Q: The target is a DUF2591 domain-containing protein from Xenorhabdus: MKLKTSELTGRALDFSVAKATDMDIYIFGRPSDAEYGWIGNNNVTMESFLTSIVTIDFCGKMRIEFNGEAKSYSPSTNWSQCGELIEKYHIELYFNSVNEVWSAYIFNYEKFESVIEDGSTPQIAICRAVVAAKLGDEIEIPDELVEGV

The starting minibinder is: PSPLEQAKELRRNLPEDPEEAADKSKSIIDRAAEEYPDNEEVRITKEYLDEWLQEPNVPLPFFKIMLQVLIEALQ

Predicted structure:
């Protein structure tokens, strides 16, 4: 399903950040669901869990695996995960008092273009800006990620 | 040991043999479903595992994730 980057929230936005930052992503589907077995760059092995991989379970919950430990993955609500993006992409963040939204600014040095995205929270604005800078104004999202819990 | 403790231990020391990993995971999840019959997350996890175990070649990484889901359901 194609969605506008400026409208991404929740798991759809979190997935888009993982994709934009070039992470390995693996979605666990049902065996009978031939369209959703594996989605990602590589086959998942036991070594994948020793490096860094984003996994999405059959209920749609996202985790980051590192050194055999799993933690919830939600850069759109988790400051420590979102904060890494600020440093990596040199993000400028400000509150727009006229529109009462947070704005995140990224200059894309590869394309000599600026990207500005808004969000109801700083994390949403930052995550949208990263996705827009890396993947553009529209992104393909697996349908199971746009459904609720 | 509790199903939670068993799941954590198995996840840390998952056997390299997928059949052994499947047998041990199934044993722990079945026990968890019996001890916590009202836990919807455990019930759903068991149903999902049982569906996957009908497949001939379940990869080892699958059990890592299933055990993590179970651990979180029991915490």
């Amino acid at each position: 399903m194609k969605l506008k980057t400026s409208e991404l929230t929740g798991r759809a936005l979190d997935f888009s950040v993982a994709k934009a930052t070039d992470m390995d992503i693996y979605i666990f589907g049902r065996p009978s669901d031939a369209e959703y077995g594996w989605i990602g760059n590589n086959n998942v092995t036991m070594e994948s869990f020793l490096t860094s991989i984003v996994t999405i379970d059959f209920c749609g919950k996202m985790r980051i695996e590192f050194n055999g430990e799993a933690k919830s993955y939600s850069p759109s609500t988790n400051w420590s995960q979102c904060g890494e993006l600020i440093e990596k992409y040199h993000i400028e963040l400000y509150f727009n008092s006229v529109n009462e939204v947070w704005s995140a600014y990224i200059f894309n040095y590869e394309k000599f273009e600026s990207v500005i995205e808004d969000g109801s929270t700083p994390q949403i604005a930052i995550c949208r800006a990263v996705v827009a800078a890396k993947l553009g104004d529209e992104i393909e999202i697996p349908d199971e990620l746009v459904e609720g819990v | 040991p509790s199903p939670l403790e068993q799941a954590k231990e198995l996840r840390r020391n998952l056997p390299e043999d997928p059949e052994e990993a499947a047998d041990k995971s199934k044993s722990i999840i079945d026990r968890a479903a019996e001890e916590y019959p009202d836990n919807e997350e455990v019930r759903i996890t068991k149903e999902y595992l049982d569906e996957w175990l009908q497949e001939p070649n379940v990869p080892l990484p699958f059990f890592k994730i299933m055990l993590q889901v179970l651990i979180e359901a029991l915490q």

A: All structures and effects on binding here are computed rather than measured.

Q: Binder Leu60 touches target Met46, Met66 has no steady partner, and Gln68 meets target Arg63 and Ala70. How is binding affected by L60Y, M66L and Q68D?

A: Very negatively, by prediction. Leu66 reaches target Phe28, but Tyr60 loses contact, and Asp68 sits near target Glu65, which probably repels it.

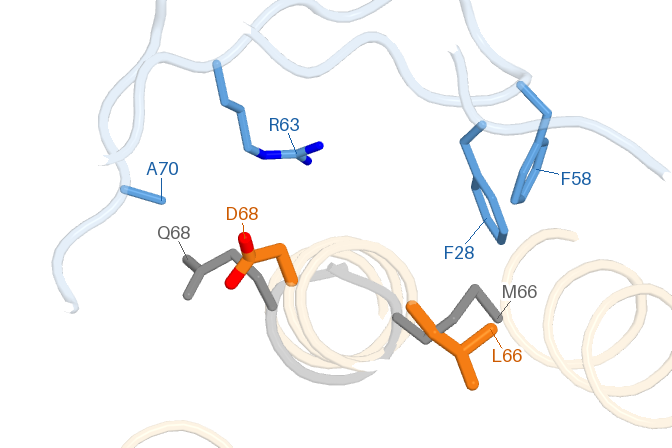
Q68D and M66L near target Phe28, Phe58, Arg63 and Ala70, with old side chains gray, new ones orange and target residues blue. The close-ups each come from a single predicted structure, whose polar contacts are dashed; the description keeps to bonds found in a majority of the models.

Q: Binder Thr45 grazes target Phe58, and Glu72 forms salt bridges with target Lys61 and Arg63. Would T45E with E72W disrupt binding?

A: Yes, severe disruption is predicted, with no reliable binding arrangement. Losing those bridges may contribute.

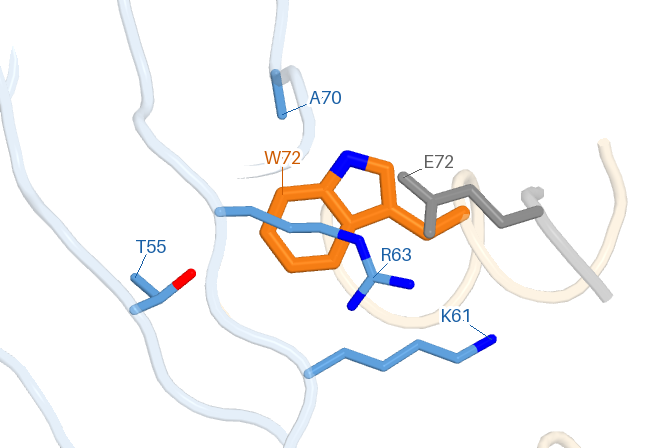
E72W beside target Lys61 and Arg63.

Q: Binder Pro59, in a loop, brushes target Trp38. Categorise P59R with E72K, which again replaces the bridging glutamate.

A: Strongly affinity-reducing, as modelled. The mutant's placement is uncertain, but target Lys61 and Arg63 would plausibly repel a lysine.

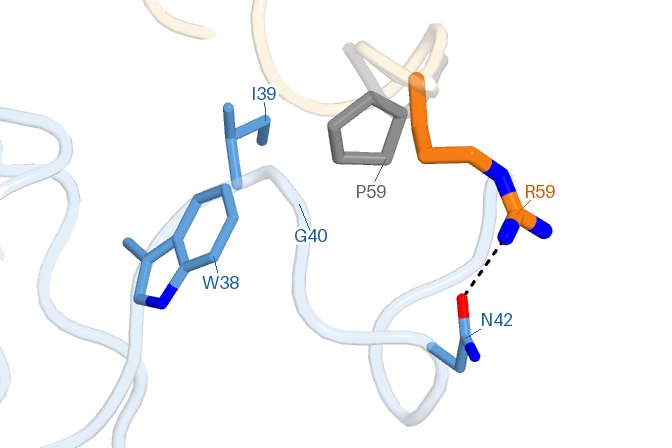
P59R near target Trp38 and Ile39.

Q: On helix 4, binder Lys64 lies against target Met46 and Phe49, while Met66 lacks a steady partner. Would the K64M, M66F mutant bind weaker or stronger?

A: Stronger, the prediction says, making it the best design so far. Met64 keeps both contacts without the charge, and Phe66 meets target Phe28 and Phe58. Either could suit this hydrophobic surface.

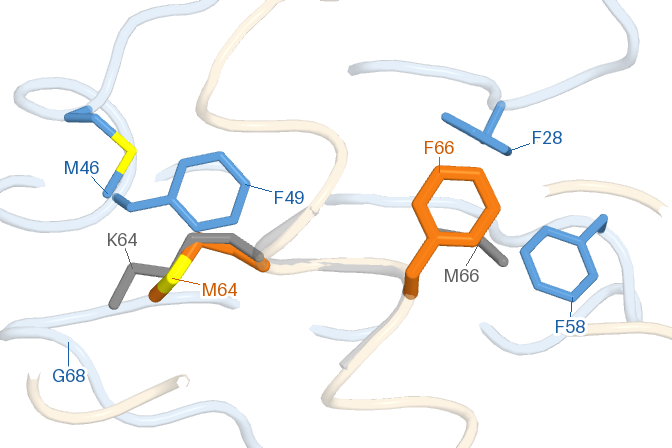
K64M and M66F among target Phe28, Met46, Phe49 and Phe58.

Q: In that design, binder Glu51 pairs with target Arg30, Trp52 hydrogen-bonds to target Gly29's backbone, and Pro61 touches target Met46 and Phe49. Verdict on E51L, W52K and P61V?

A: Predicted to be detrimental. Val61 keeps its neighbours and Leu51 still touches target Pro31, but Lys52 only skims the surface. The lost salt bridge and tryptophan contacts probably matter.

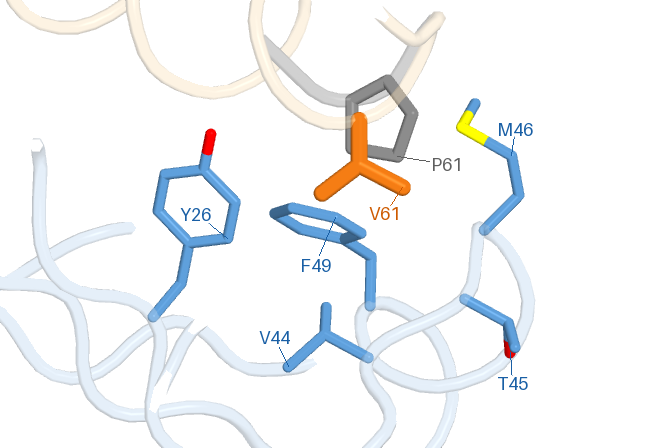
P61V with target Tyr26, Val44, Thr45, Met46 and Phe49.

Q: Binder Tyr48 contacts target Gly29, Arg30 and Phe58, and Phe62 contacts target Tyr26 and Phe28. Can you tell me whether Y48M with F62N damages the interface?

A: No, binding is expected to benefit, and both carry forward. Met48 nestles against target Phe28 and Phe58, while Asn62 hydrogen-bonds to target Tyr26. The gain could come from nonpolar packing, the new bond, or both.

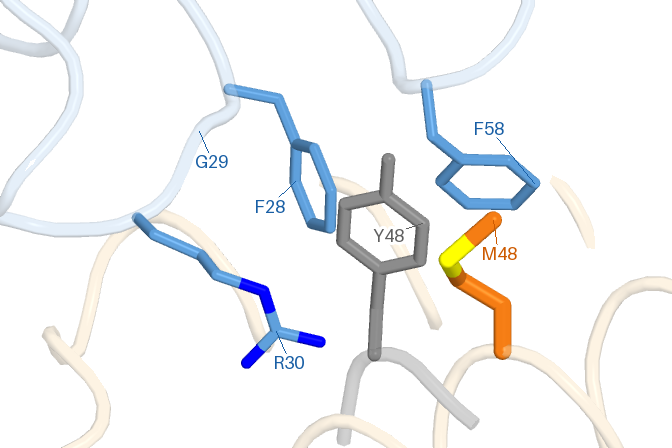
Y48M with target Phe28, Gly29, Arg30 and Phe58.

Q: Binder Ser27, on helix 2, makes no lasting target contact. How is binding affected by S27D plus M48F, replacing the methionine against those two rings?

A: Negatively, as computed. Phe48 touches target Arg30 and Phe58 but misses Phe28, a possible cost. Asp27 finds no partner, so contacts cannot explain its role.

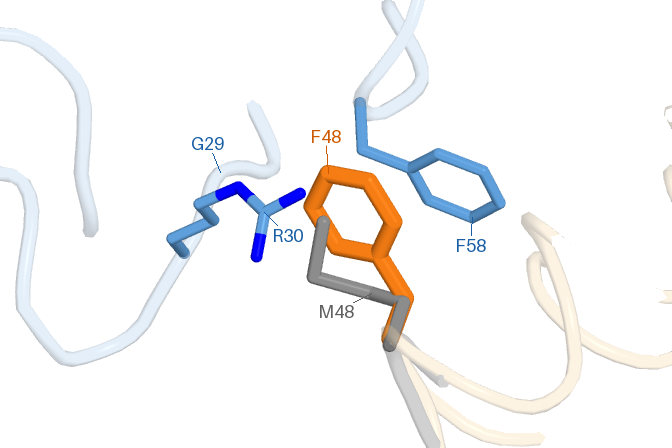
M48F near target Gly29, Arg30 and Phe58, with the old binder laid onto the new pose.

Q: Binder Thr45 now rests on target Phe58, and Glu51 pairs with target Arg30. Would T45S with E51D disrupt binding?

A: Yes, it is predicted to weaken. Asp51 keeps the bridge, but Ser45 hardly reaches target Phe58, and binder Ile65 and Phe66 lose some packing. Threonine's methyl group may support that cluster.

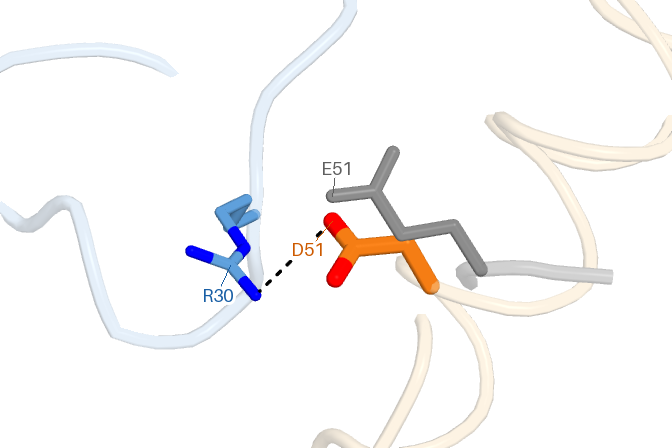
E51D beside target Arg30.

Q: Binder Arg11 pairs with target Glu65, Leu60 touches target Met46, and Ile65 contacts target Tyr26, Phe28, Thr55, Asp57 and Phe58. Categorise R11F, L60Q and I65K.

A: Sharply affinity-reducing in the prediction. The binder shifts, and Phe11 and Gln60 disengage. Lys65 bridges to target Glu65 but approaches the positive Arg63, and its charge probably suits the aromatic patch poorly.

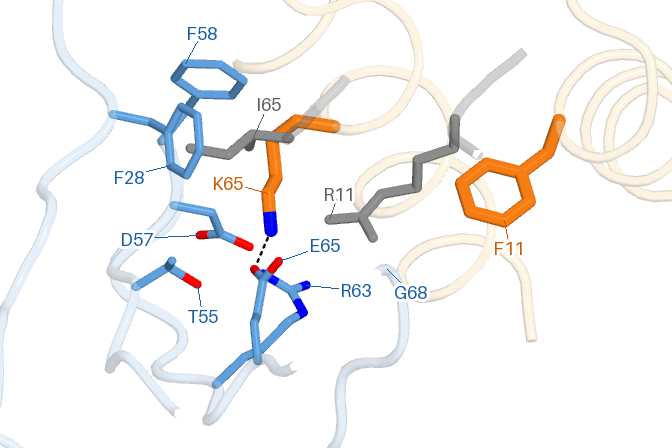
I65K and R11F near target Phe28, Phe58, Arg63 and Glu65.

Q: Binder Pro61 sits against target Tyr26, Trp38, Met46 and Phe49, a turn from that well-packed Ile65. Would the P61R, I65W mutant bind weaker or stronger?

A: Much weaker is the expectation. No dependable complex emerges, perhaps because the larger side chains overfill snug sites.

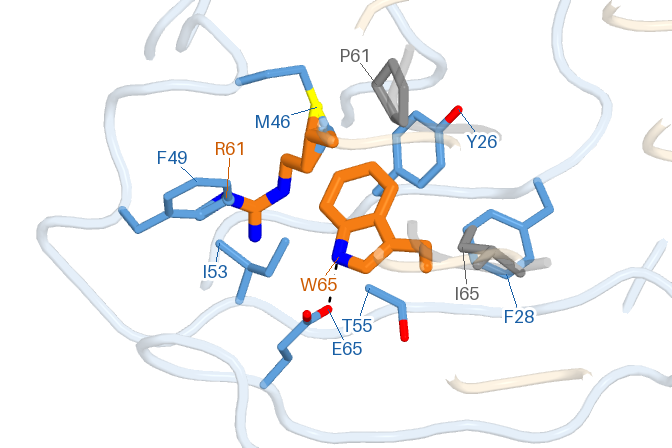
I65W and P61R among target Tyr26, Phe28, Met46 and Phe49.

Q: Binder Phe66 meets target Phe28 and Phe58, and Val69 meets target Asp57 and Phe58. Verdict on F66W with V69W?

A: Highly detrimental, as modelled. Trp69 adds a hydrogen bond to target Asp57, but Trp66 loses steady contact and binder Ile65 leaves target Phe58. The extra bulk seems to spoil the fit.

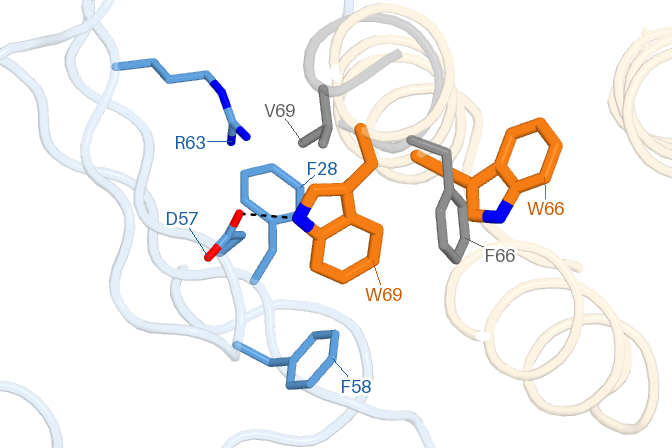
V69W and F66W with target Phe28, Asp57 and Phe58.

Q: Binder Thr45, Ile65 and Val69 all touch target Phe58. Do T45W, I65F and V69R damage the interface?

A: Yes, predicted binding suffers greatly. Crowding is plausible, since every side chain grows, but there is no trustworthy structure to inspect.

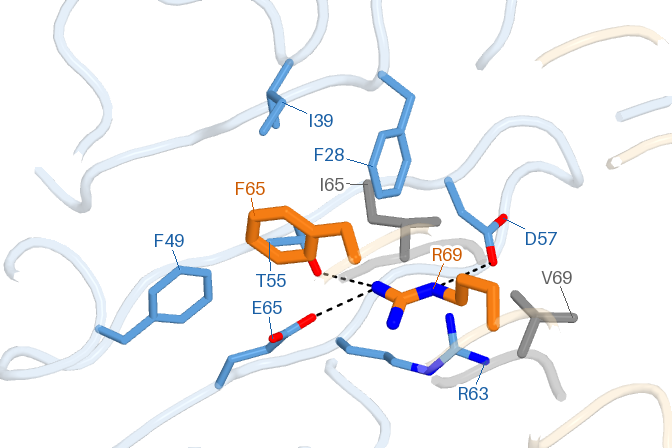
I65F and V69R near target Phe28, Thr55, Asp57 and Arg63.

Q: Binder Pro3 has no steady partner, Arg11 bridges to target Glu65, and Met48 touches target Phe28 and Phe58. How is binding affected by P3A, R11V and M48F?

A: Positively, by prediction, so this becomes the best design so far. Ala3 stays unengaged, Val11 touches target Gly68, and Phe48 spans target Phe28, Arg30 and Phe58. Binder Trp52 and Gln68 gain hydrogen bonds to the target backbone. M48F also appears in the weaker S27D mutant, so the accompanying substitutions apparently make the difference.

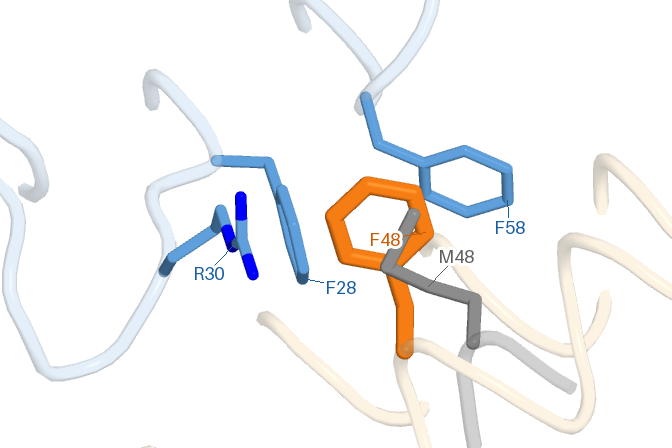
M48F with target Phe28, Arg30 and Phe58.

Q: Binder Ile65 and Phe66 both press against target Phe28 and Phe58. Would I65A with F66L disrupt binding?

A: Yes, the computed loss is large. Both keep target Phe28 but lose Phe58, and Ala65 also loses target Thr55 and Asp57. Smaller side chains probably leave this patch underfilled.

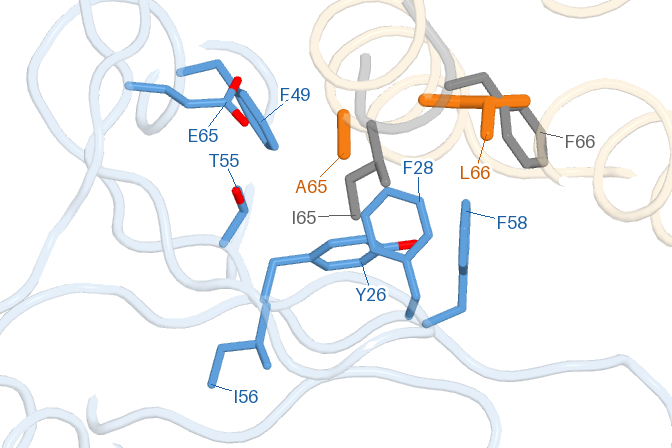
I65A and F66L among target Tyr26, Phe28, Thr55 and Phe58.

Q: Binder Glu51 pairs with target Arg30, Trp52 covers the target loop from Phe28 to Pro31, and Pro59 grazes target Tyr26 and Tyr36. Categorise E51Y, W52I and P59W.

A: Predicted to be heavily affinity-reducing, without a convincing placement. Tyrosine cannot supply the salt bridge, nor isoleucine a side-chain hydrogen bond, which may release the loop.

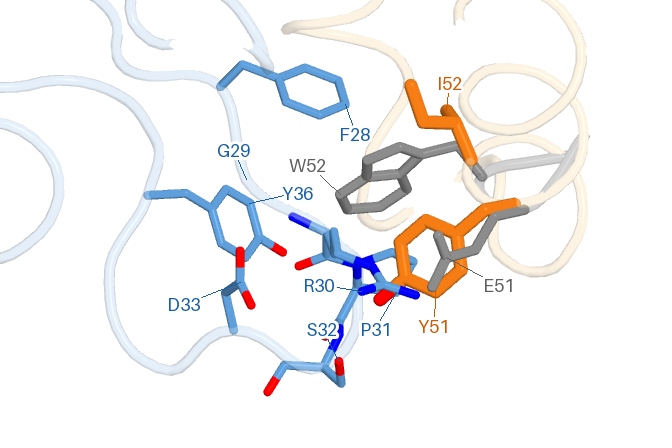
W52I and E51Y near target Gly29, Arg30, Pro31 and Tyr36, with the mutant laid onto the earlier design's pose.

Q: Binder Arg12 hydrogen-bonds to target Asn67's backbone, and Thr45 touches target Phe58. Would the R12Y, T45L mutant bind weaker or stronger?

A: Far weaker, as modelled. Its position is unresolved, so a lost bond or a poorly fitting leucine is only a guess.

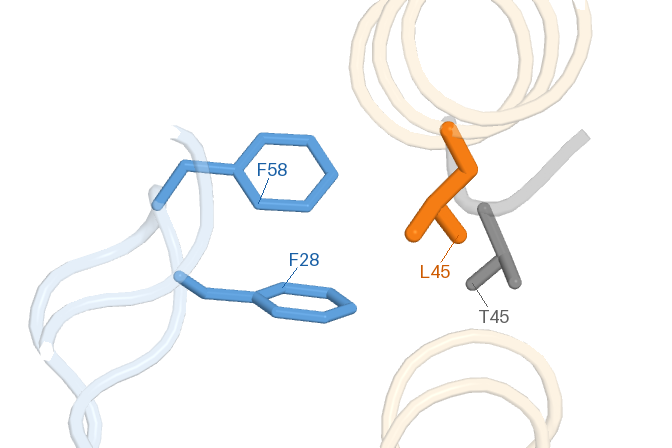
T45L beside target Phe28 and Phe58.

Q: Binder Met64 covers target Met46 and Phe49, while Gln68 touches target Ala70 and hydrogen-bonds to target Gly68's backbone. Verdict on M64S with Q68A?

A: Very detrimental in the prediction, with no credible complex. Shortening both probably sacrifices hydrophobic packing and that bond.

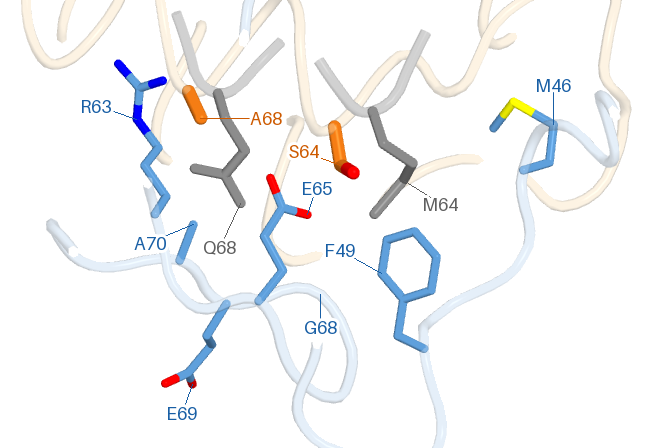
Q68A and M64S near target Met46, Phe49, Gly68 and Ala70.

Q: Which design is best overall?

A: The one carrying K64M, M66F, F62N, P3A, R11V and, by way of methionine, Y48F. It has a confidently modelled interface and is predicted to bind far better than the start: PSALEQAKELVRNLPEDPEEAADKSKSIIDRAAEEYPDNEEVRITKEFLDEWLQEPNVPLPNFMIFLQVLIEALQ

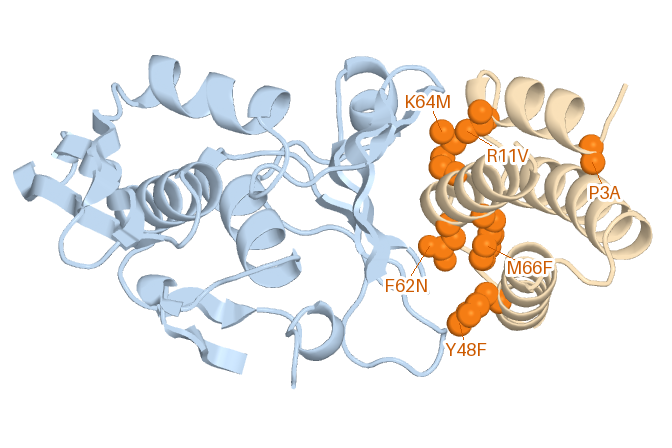
The final complex, with the target pale blue, the binder pale orange and side chains that differ from the start as orange spheres.

Q: What does this target want from a binder?

A: The predictions favor closely fitted, largely hydrophobic packing from helices 3 and 4. Binder Thr45, Phe48, Ile65, Phe66 and Val69 cover the patch around target Phe28 and Phe58, while binder Leu60, Pro61 and Met64 cover the one around target Met46 and Phe49.

Around that core, they favor acids at binder positions 51 and 72, the first facing target Arg30 and the second target Lys61 and Arg63. Binder Trp52, Asn62 and Gln68 supply hydrogen bonds to target Gly29, Tyr26 and Gly68, respectively.

They disfavor mutants that put charge at binder position 65, overfill or hollow out the core, replace Trp52, remove those acids, or place an acid at 68 near target Glu65. Since the substitutions come in groups, each single-position preference remains an inference.